User: The target is a transcriptional regulator from Brevibacterium sediminis.

Target sequence: MIHSSIRLQVRAVLVASASPVRFSKVQTALGITDSHLSKNVGVLLDAGYADQSKHSAQEGARSHSVTMLALTSEGRTAYRGHAAWLEHLTRARAQS

Starting binder: DRDTERVNTYIAMAAAYVFILLLMDDKDKEAKKLIKKWQKLSRKAAKLIREAKKMDPEEFEKKIRKIIEELKELLEKIKELAKKLRQ

Modelled complex:
Amino acid sequence: MIHSSIRLQVRAVLVASASPVRFSKVQTALGITDSHLSKNVGVLLDAGYADQSKHSAQEGARSHSVTMLALTSEGRTAYRGHAAWLEHLTRARAQS
Amino acid sequence: DRDTERVNTYIAMAAAYVFILLLMDDKDKEAKKLIKKWQKLSRKAAKLIREAKKMDPEEFEKKIRKIIEELKELLEKIKELAKKLRQ
């Protein structure tokens, strides 16, 4: 099964946060284009693993829309199972 | 491939810490340097994995194992900086 490494990275970032995360912060952390992140987030949204919401943010006299990302309960459960399996594989190889 | 899975795991673990560094101090010069190094190494790893079928298996193994070691070292530096910045 070929998984996008970007999707795994997005899930790791969102799990590490106790609250919703700005799309732009995830983008900056991963160093990828808006389009690339948007496609991968879309896969997570379609699977029911993530939620997206838009919030108003005030910057001086102007307001603008900020997209916030978070994992659903299903997404957190799916990621933790996957991460535990991958961590087990990594630890087993290190001991050999 | 198990080495590919290891690389992706280290990249994802590092991504979480990179995000934490940005939340703590997105203007710290050392943090910016480590984040850029991680981003470059992640792209190098992705390219290598993408090209795996076109490479001699022994050459791929050498290169992917080197990337794994670089990721381990970088992850430790990122963790240490996060501890330092919390003080």

All structures and binding changes here come from a computer model's assessment of predicted interfaces, not from measurement.

The first trial swaps L to M at position 22, in the binder's first helix, where leucine rests against target T28 and A29. What happens?

Reply: The predicted effect is neutral. Methionine meets the same two residues, so either hydrophobic side chain seems to serve. The starting binder remains the parent sequence, the best so far, on which the next trial builds.

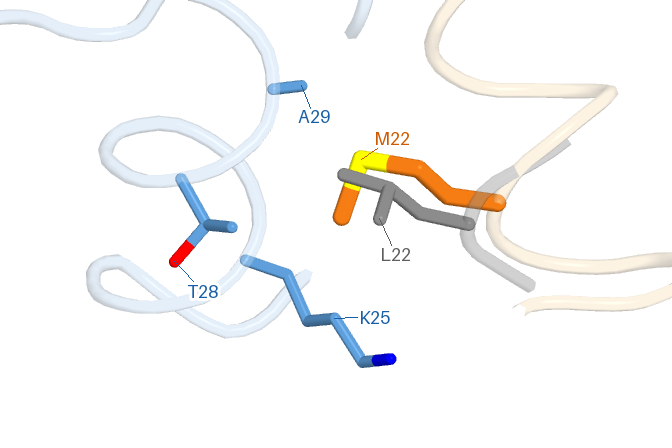
L to M at position 22 near target K25, T28 and A29, with the old side chain gray, the new one orange and the target's residues blue. In every panel, a dashed line is a polar contact in that particular model; some don't hold up in repeat predictions, and the text doesn't count them.

User: What about R to Q at position 6? The arginine only grazes target T90.

Reply: The prediction is essentially unchanged, and the parent sequence stays. Glutamine finds no lasting contact, and the arginine probably had little to lose.

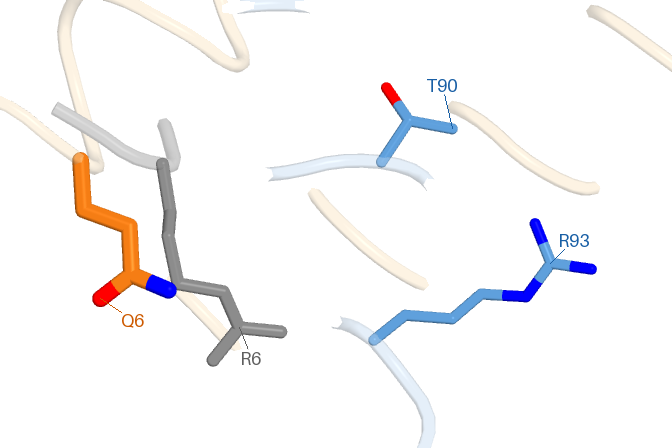
R to Q at position 6, beside target T90 and R93.

User: Suppose R to V at position 6 comes with F to Y at position 19, whose ring lies against target V13, V21 and A29.

Reply: The predicted effect is positive, and both swaps enter the parent sequence. V6 has no stable contact, while Y19 keeps target V13 and V21 and trades A29 for S17. A ring with a polar tip may suit this partly polar patch, though neither swap is tested alone.

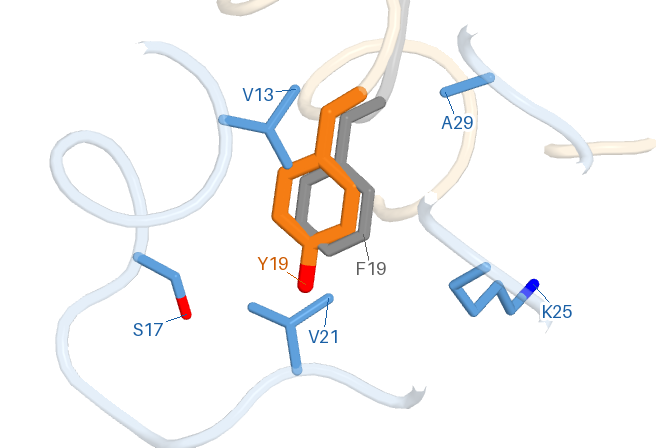
F to Y at position 19, among target V13, S17, V21, K25 and A29.

User: Next come N to Y at position 8, T to N at position 9 and, in the second helix, W to R at position 38. N8 hydrogen-bonds to target S5, T9 touches target L86 and T90, and W38 covers target Q9 and L30.

Reply: Together they have a positive predicted effect, and all are kept. Y8 leans on target S5 without the hydrogen bond, N9 bonds to target H82 while still touching L86, and R38 bonds to target Q9 and the L30 backbone. Binder D26 gains a salt bridge to target K25, while binder Q39 loses its backbone bonds to T28 and A29 and its contact with L30. The new polar pairings may outweigh the losses, but no single swap can be credited.

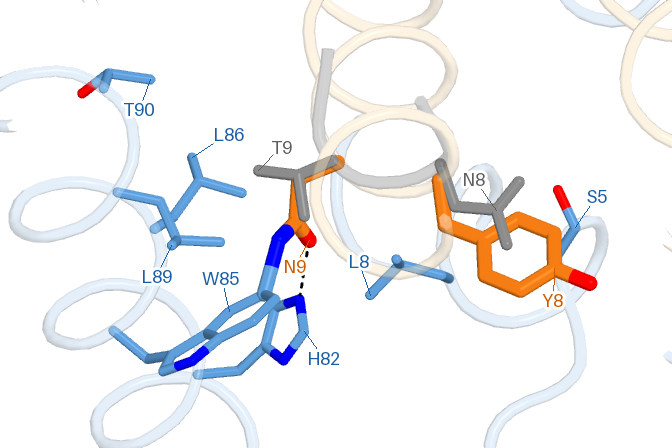
T to N at position 9 and N to Y at position 8, with target S5, H82, L86 and T90 nearby.

User: How about V to L at position 6 with S to Y at position 42? V6 now touches target L89, and S42, in the second helix, skims target Q9.

Reply: The predicted effect is negligible, so neither is adopted. L6 has no regular partner and Y42 reaches target I6, so a lost contact and a gained one may cancel.

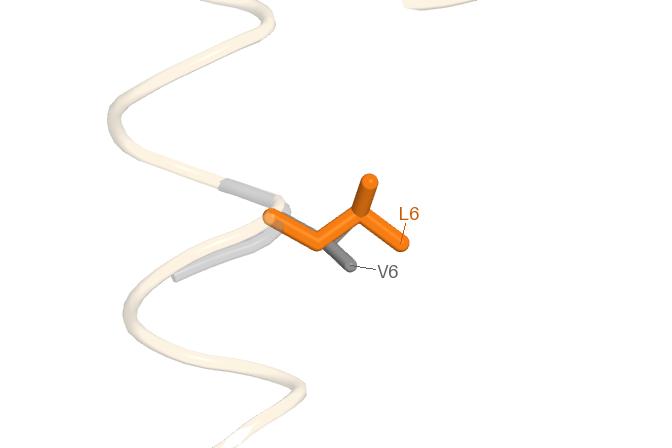
V to L at position 6, with the old binder laid onto the new pose and no target residue close enough to draw.

User: Take M to G at position 13, Y to F at position 19 and D to Y at position 26. M13 sits against target L86, Y19 against target V13, S17, V21 and K25, and D26, in a loop, pairs with K25.

Reply: This has a strongly negative predicted effect and is discarded. G13 hardly reaches target L86, and both F19 and Y26 lose K25. Binder Y10 picks up target W85, and binder Y17 bonds to the L89 backbone, evidently without compensating. The lost salt bridge, lost packing and glycine's tendency to loosen helices could all contribute.

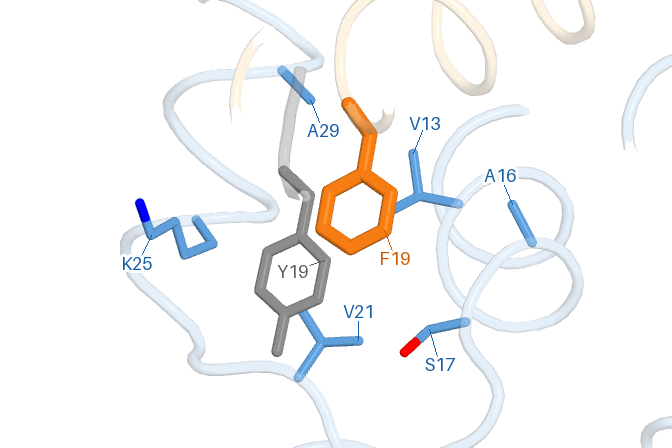
Y to F at position 19, near target V13, S17, V21 and K25.

User: And A to H at position 15, where alanine sits against target Q9?

Reply: The predicted effect is strongly negative, so alanine stays. No reliable bound arrangement emerges, leaving no new contacts to read. The helix probably lies too close to the target here to admit a ring.

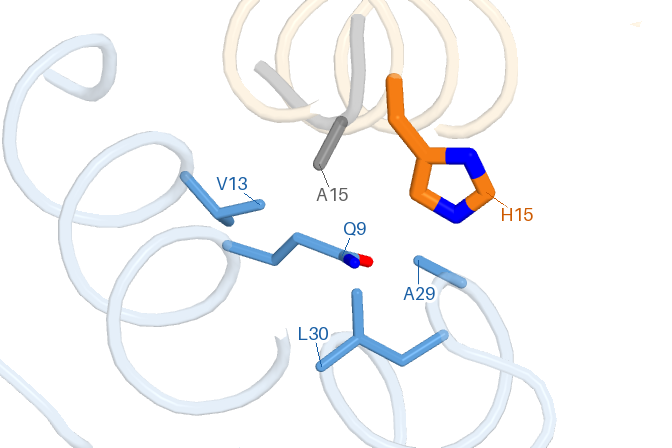
A to H at position 15, by target Q9, V13, A29 and L30.

User: What of E to Y at position 5, Y to F at position 10 and D to E at position 26? E5 lies along target W85, Y10 brushes target T90, and D26 has its salt bridge to target K25.

Reply: The set is dropped, as its predicted effect is negative. E26 preserves the bridge, but Y5 leaves target W85 and only skims H82, while F10 just reaches W85. Poorer coverage of that tryptophan is one possible cause.

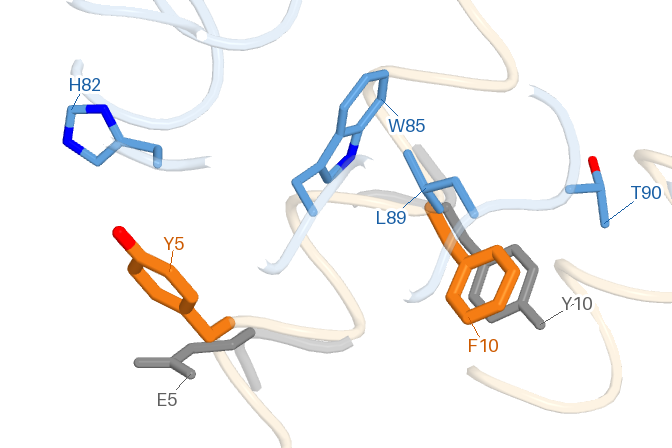
E to Y at position 5 and Y to F at position 10, near target H82, W85, L89 and T90.

User: Now try V to A at position 18 and K to R at position 72. V18 touches target A29, while K72, in the third helix, has no settled contact.

Reply: The predicted effect is neutral, leaving the parent sequence as it is. A18 nearly loses target A29, whereas R72 meets target A94 and binder V6 meets R93. These small shifts may balance out.

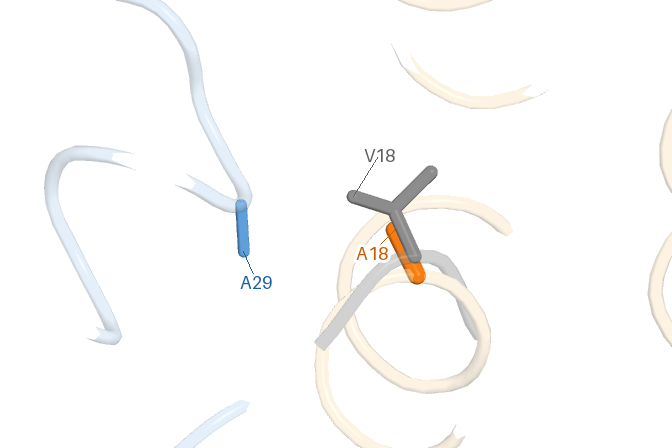
V to A at position 18, opposite target A29.

User: Consider E to L at position 5 with I to Q at position 11. E5 contacts target W85, and I11 contacts target Q9.

Reply: Here the predicted effect is positive, and both join the parent sequence. L5 spans target W85 and L89, while Q11 keeps Q9 and hydrogen-bonds to target S5. Binder V6 also reaches target R93, Y19 bonds to target S17, and R38 to the target's A29 backbone. Each swap plausibly matches its surroundings, hydrophobic for leucine and polar for glutamine, but their shares cannot be separated.

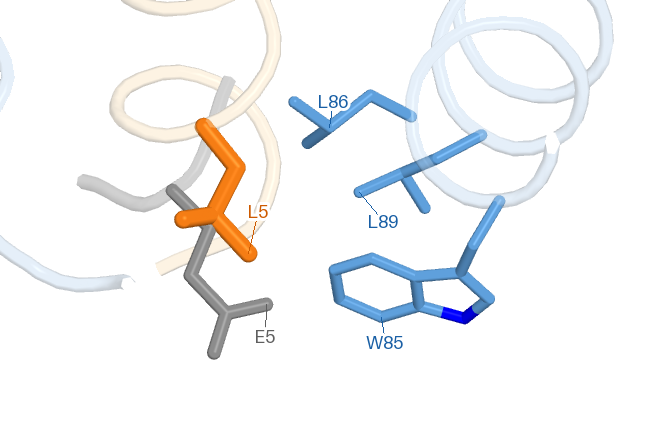
E to L at position 5, facing target W85, L86 and L89.

User: What follows from L to H at position 5 and Y to M at position 10? L5 has target W85 and L89, and Y10 rests on target T90.

Reply: A strongly negative predicted effect rules the pair out. Neither new residue holds a contact. More polar histidine likely suits the hydrophobic patch poorly, though losing the tyrosine may matter too.

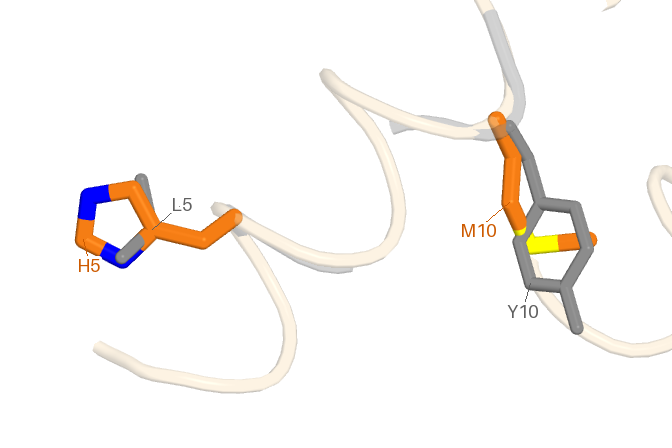
L to H at position 5 and Y to M at position 10, with the old binder laid onto the new pose and no target residue near enough to draw.

User: And A to T at position 12? The alanine nestles against target L8 and Q9.

Reply: The predicted effect is negative, so A12 remains. Threonine keeps target L8 and gains Y79, but both it and binder Q11 lose target Q9. Binder R2, L5 and Y19 gain target R93, L86 and A16, respectively. The branched side chain may nudge the helix out of its best fit despite those additions.

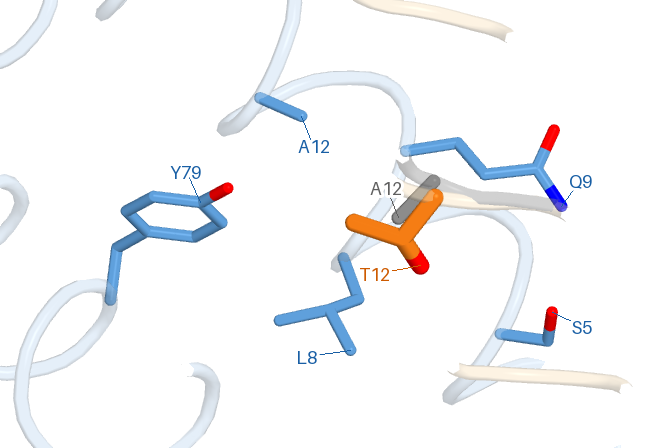
A to T at position 12, among target L8, Q9 and Y79.

User: How do R to N at position 2 and V to M at position 6 fare? R2 lies against target L89, and V6 against target T90 and R93.

Reply: Their predicted effect is negative, and neither is retained. N2 scarcely meets target L89, M6 keeps only R93, and binder L5 loses L89. Thinner packing along this target helix is a likely explanation.

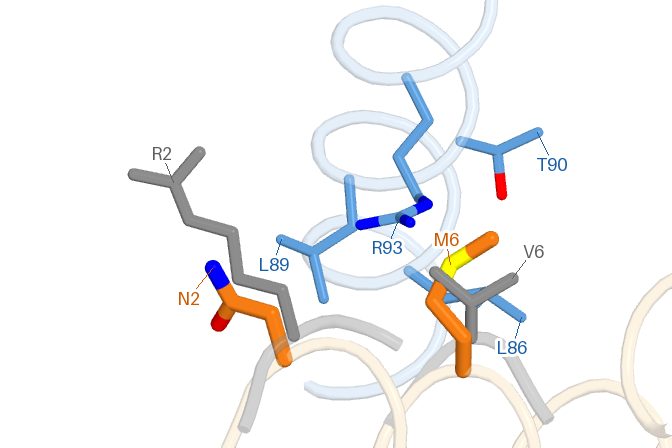
V to M at position 6 and R to N at position 2, beside target L89, T90 and R93.

User: Another trial pairs Q to W at position 11 with E to A at position 61. Q11 bonds to target S5 and touches Q9, while E61, in the third helix, forms a salt bridge with target R93.

Reply: The predicted effect is sharply negative, and the parent sequence stands. W11 still touches target Q9 but loses the hydrogen bond, and A61 contacts nothing consistently. Either missing polar link, or tryptophan's bulk, could be responsible.

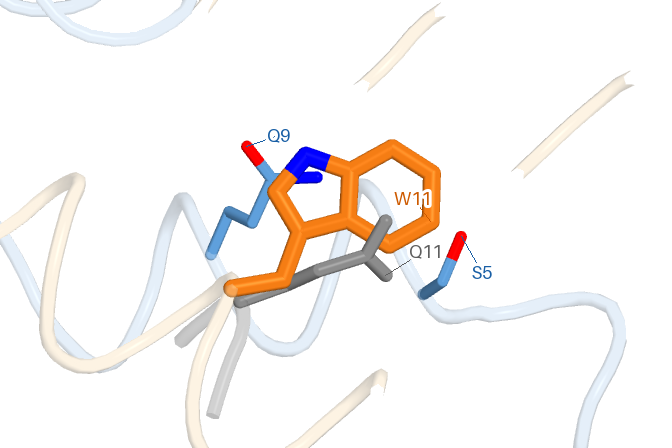
Q to W at position 11, next to target S5 and Q9.

User: What about Y to Q at position 8 and A to N at position 15, which rest against target S5 and Q9, respectively?

Reply: Both are set aside, with a strongly negative predicted effect. The complex has no dependable pose. Crowding at position 15 would fit the histidine result, although the swap at position 8 may contribute.

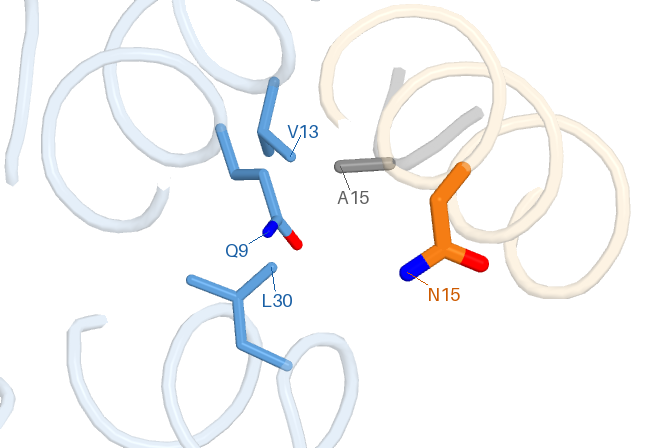
A to N at position 15, near target Q9, V13 and L30.

User: Then there is R to E at position 2 with V to Y at position 6. Again, R2 touches target L89, and V6 touches target T90 and R93.

Reply: The predicted effect is negative, so the parent sequence is unchanged. Yet E2 keeps target L89, and Y6 touches L89, T90 and R93 and bonds to the L89 backbone. The contacts do not explain this outcome.

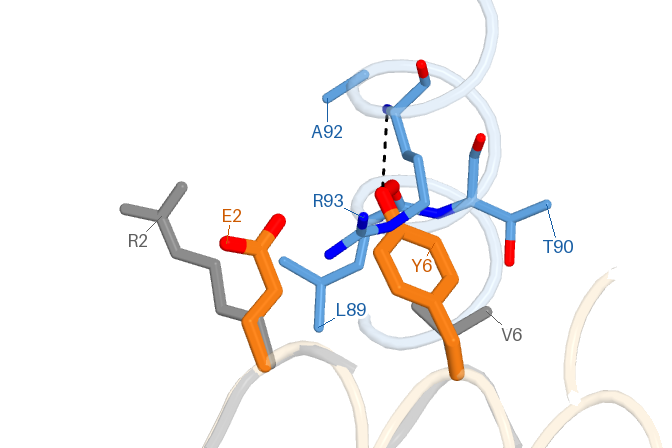
V to Y at position 6 and R to E at position 2, by target L89, T90 and R93.

User: What does R to I at position 2 do alone, starting from that same contact with target L89?

Reply: Its predicted effect is strongly positive, and it enters the parent sequence. I2 settles against target R93, and binder L5 gains target H3. Isoleucine may cover the arginine's hydrocarbon stem while removing a positive charge from its vicinity.

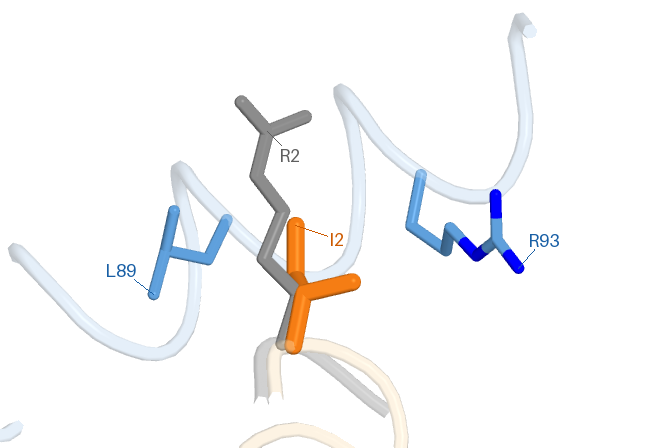
R to I at position 2, alongside target L89 and R93.

User: Which design is best overall, and what does this target want?

Reply: The best carries I2, L5, V6, Y8, N9, Q11, Y19 and R38. It is predicted to bind far better than the start, with a confidently modelled interface.

Final binder: DIDTLVVYNYQAMAAAYVYILLLMDDKDKEAKKLIKKRQKLSRKAAKLIREAKKMDPEEFEKKIRKIIEELKELLEKIKELAKKLRQ

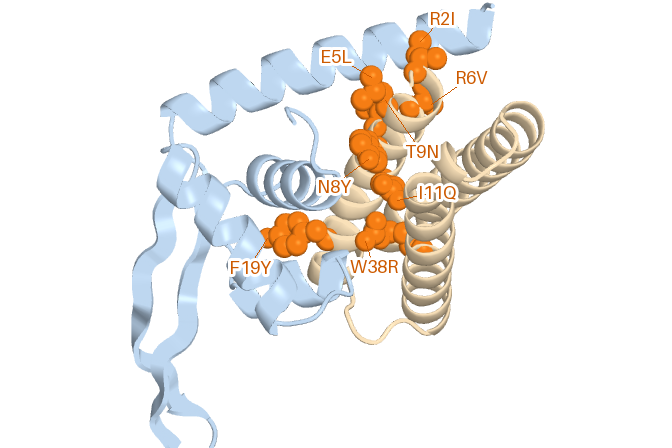
The whole final complex, with the target pale blue, the binder pale orange and side chains that differ from the start as orange spheres.

The predictions favor an interface carried mainly by the binder's first helix. Near its start, they favor aliphatic side chains: I2 against target R93, V6 against T90 and R93, and L5 against H3, W85, L86 and L89. Binder D3 adds a salt bridge to target R93, though binder R65 brings a like charge close to it.

In the middle, they favor small alanines at positions 12 and 15, facing target L8 and Q9, with hydrogen-bonding residues nearby: binder N9 to target E87 and T90, Q11 to target S5, and R38 to target Q9 and the A29 and L30 backbone. Binder Y8 and Y10 lie against target S5 and T90, respectively. Farther along, Y19 covers target V13, A16, V21 and K25 and bonds to S17, while position 22 accepts leucine or methionine.

The clearest things to avoid are larger residues at positions 12 and 15 and arginine at position 2. Less certainly, since these swaps come in groups, the predictions disfavor rings at position 5, bulky residues at positions 6 and 11, glycine at position 13, and losing the acids at positions 26 and 61.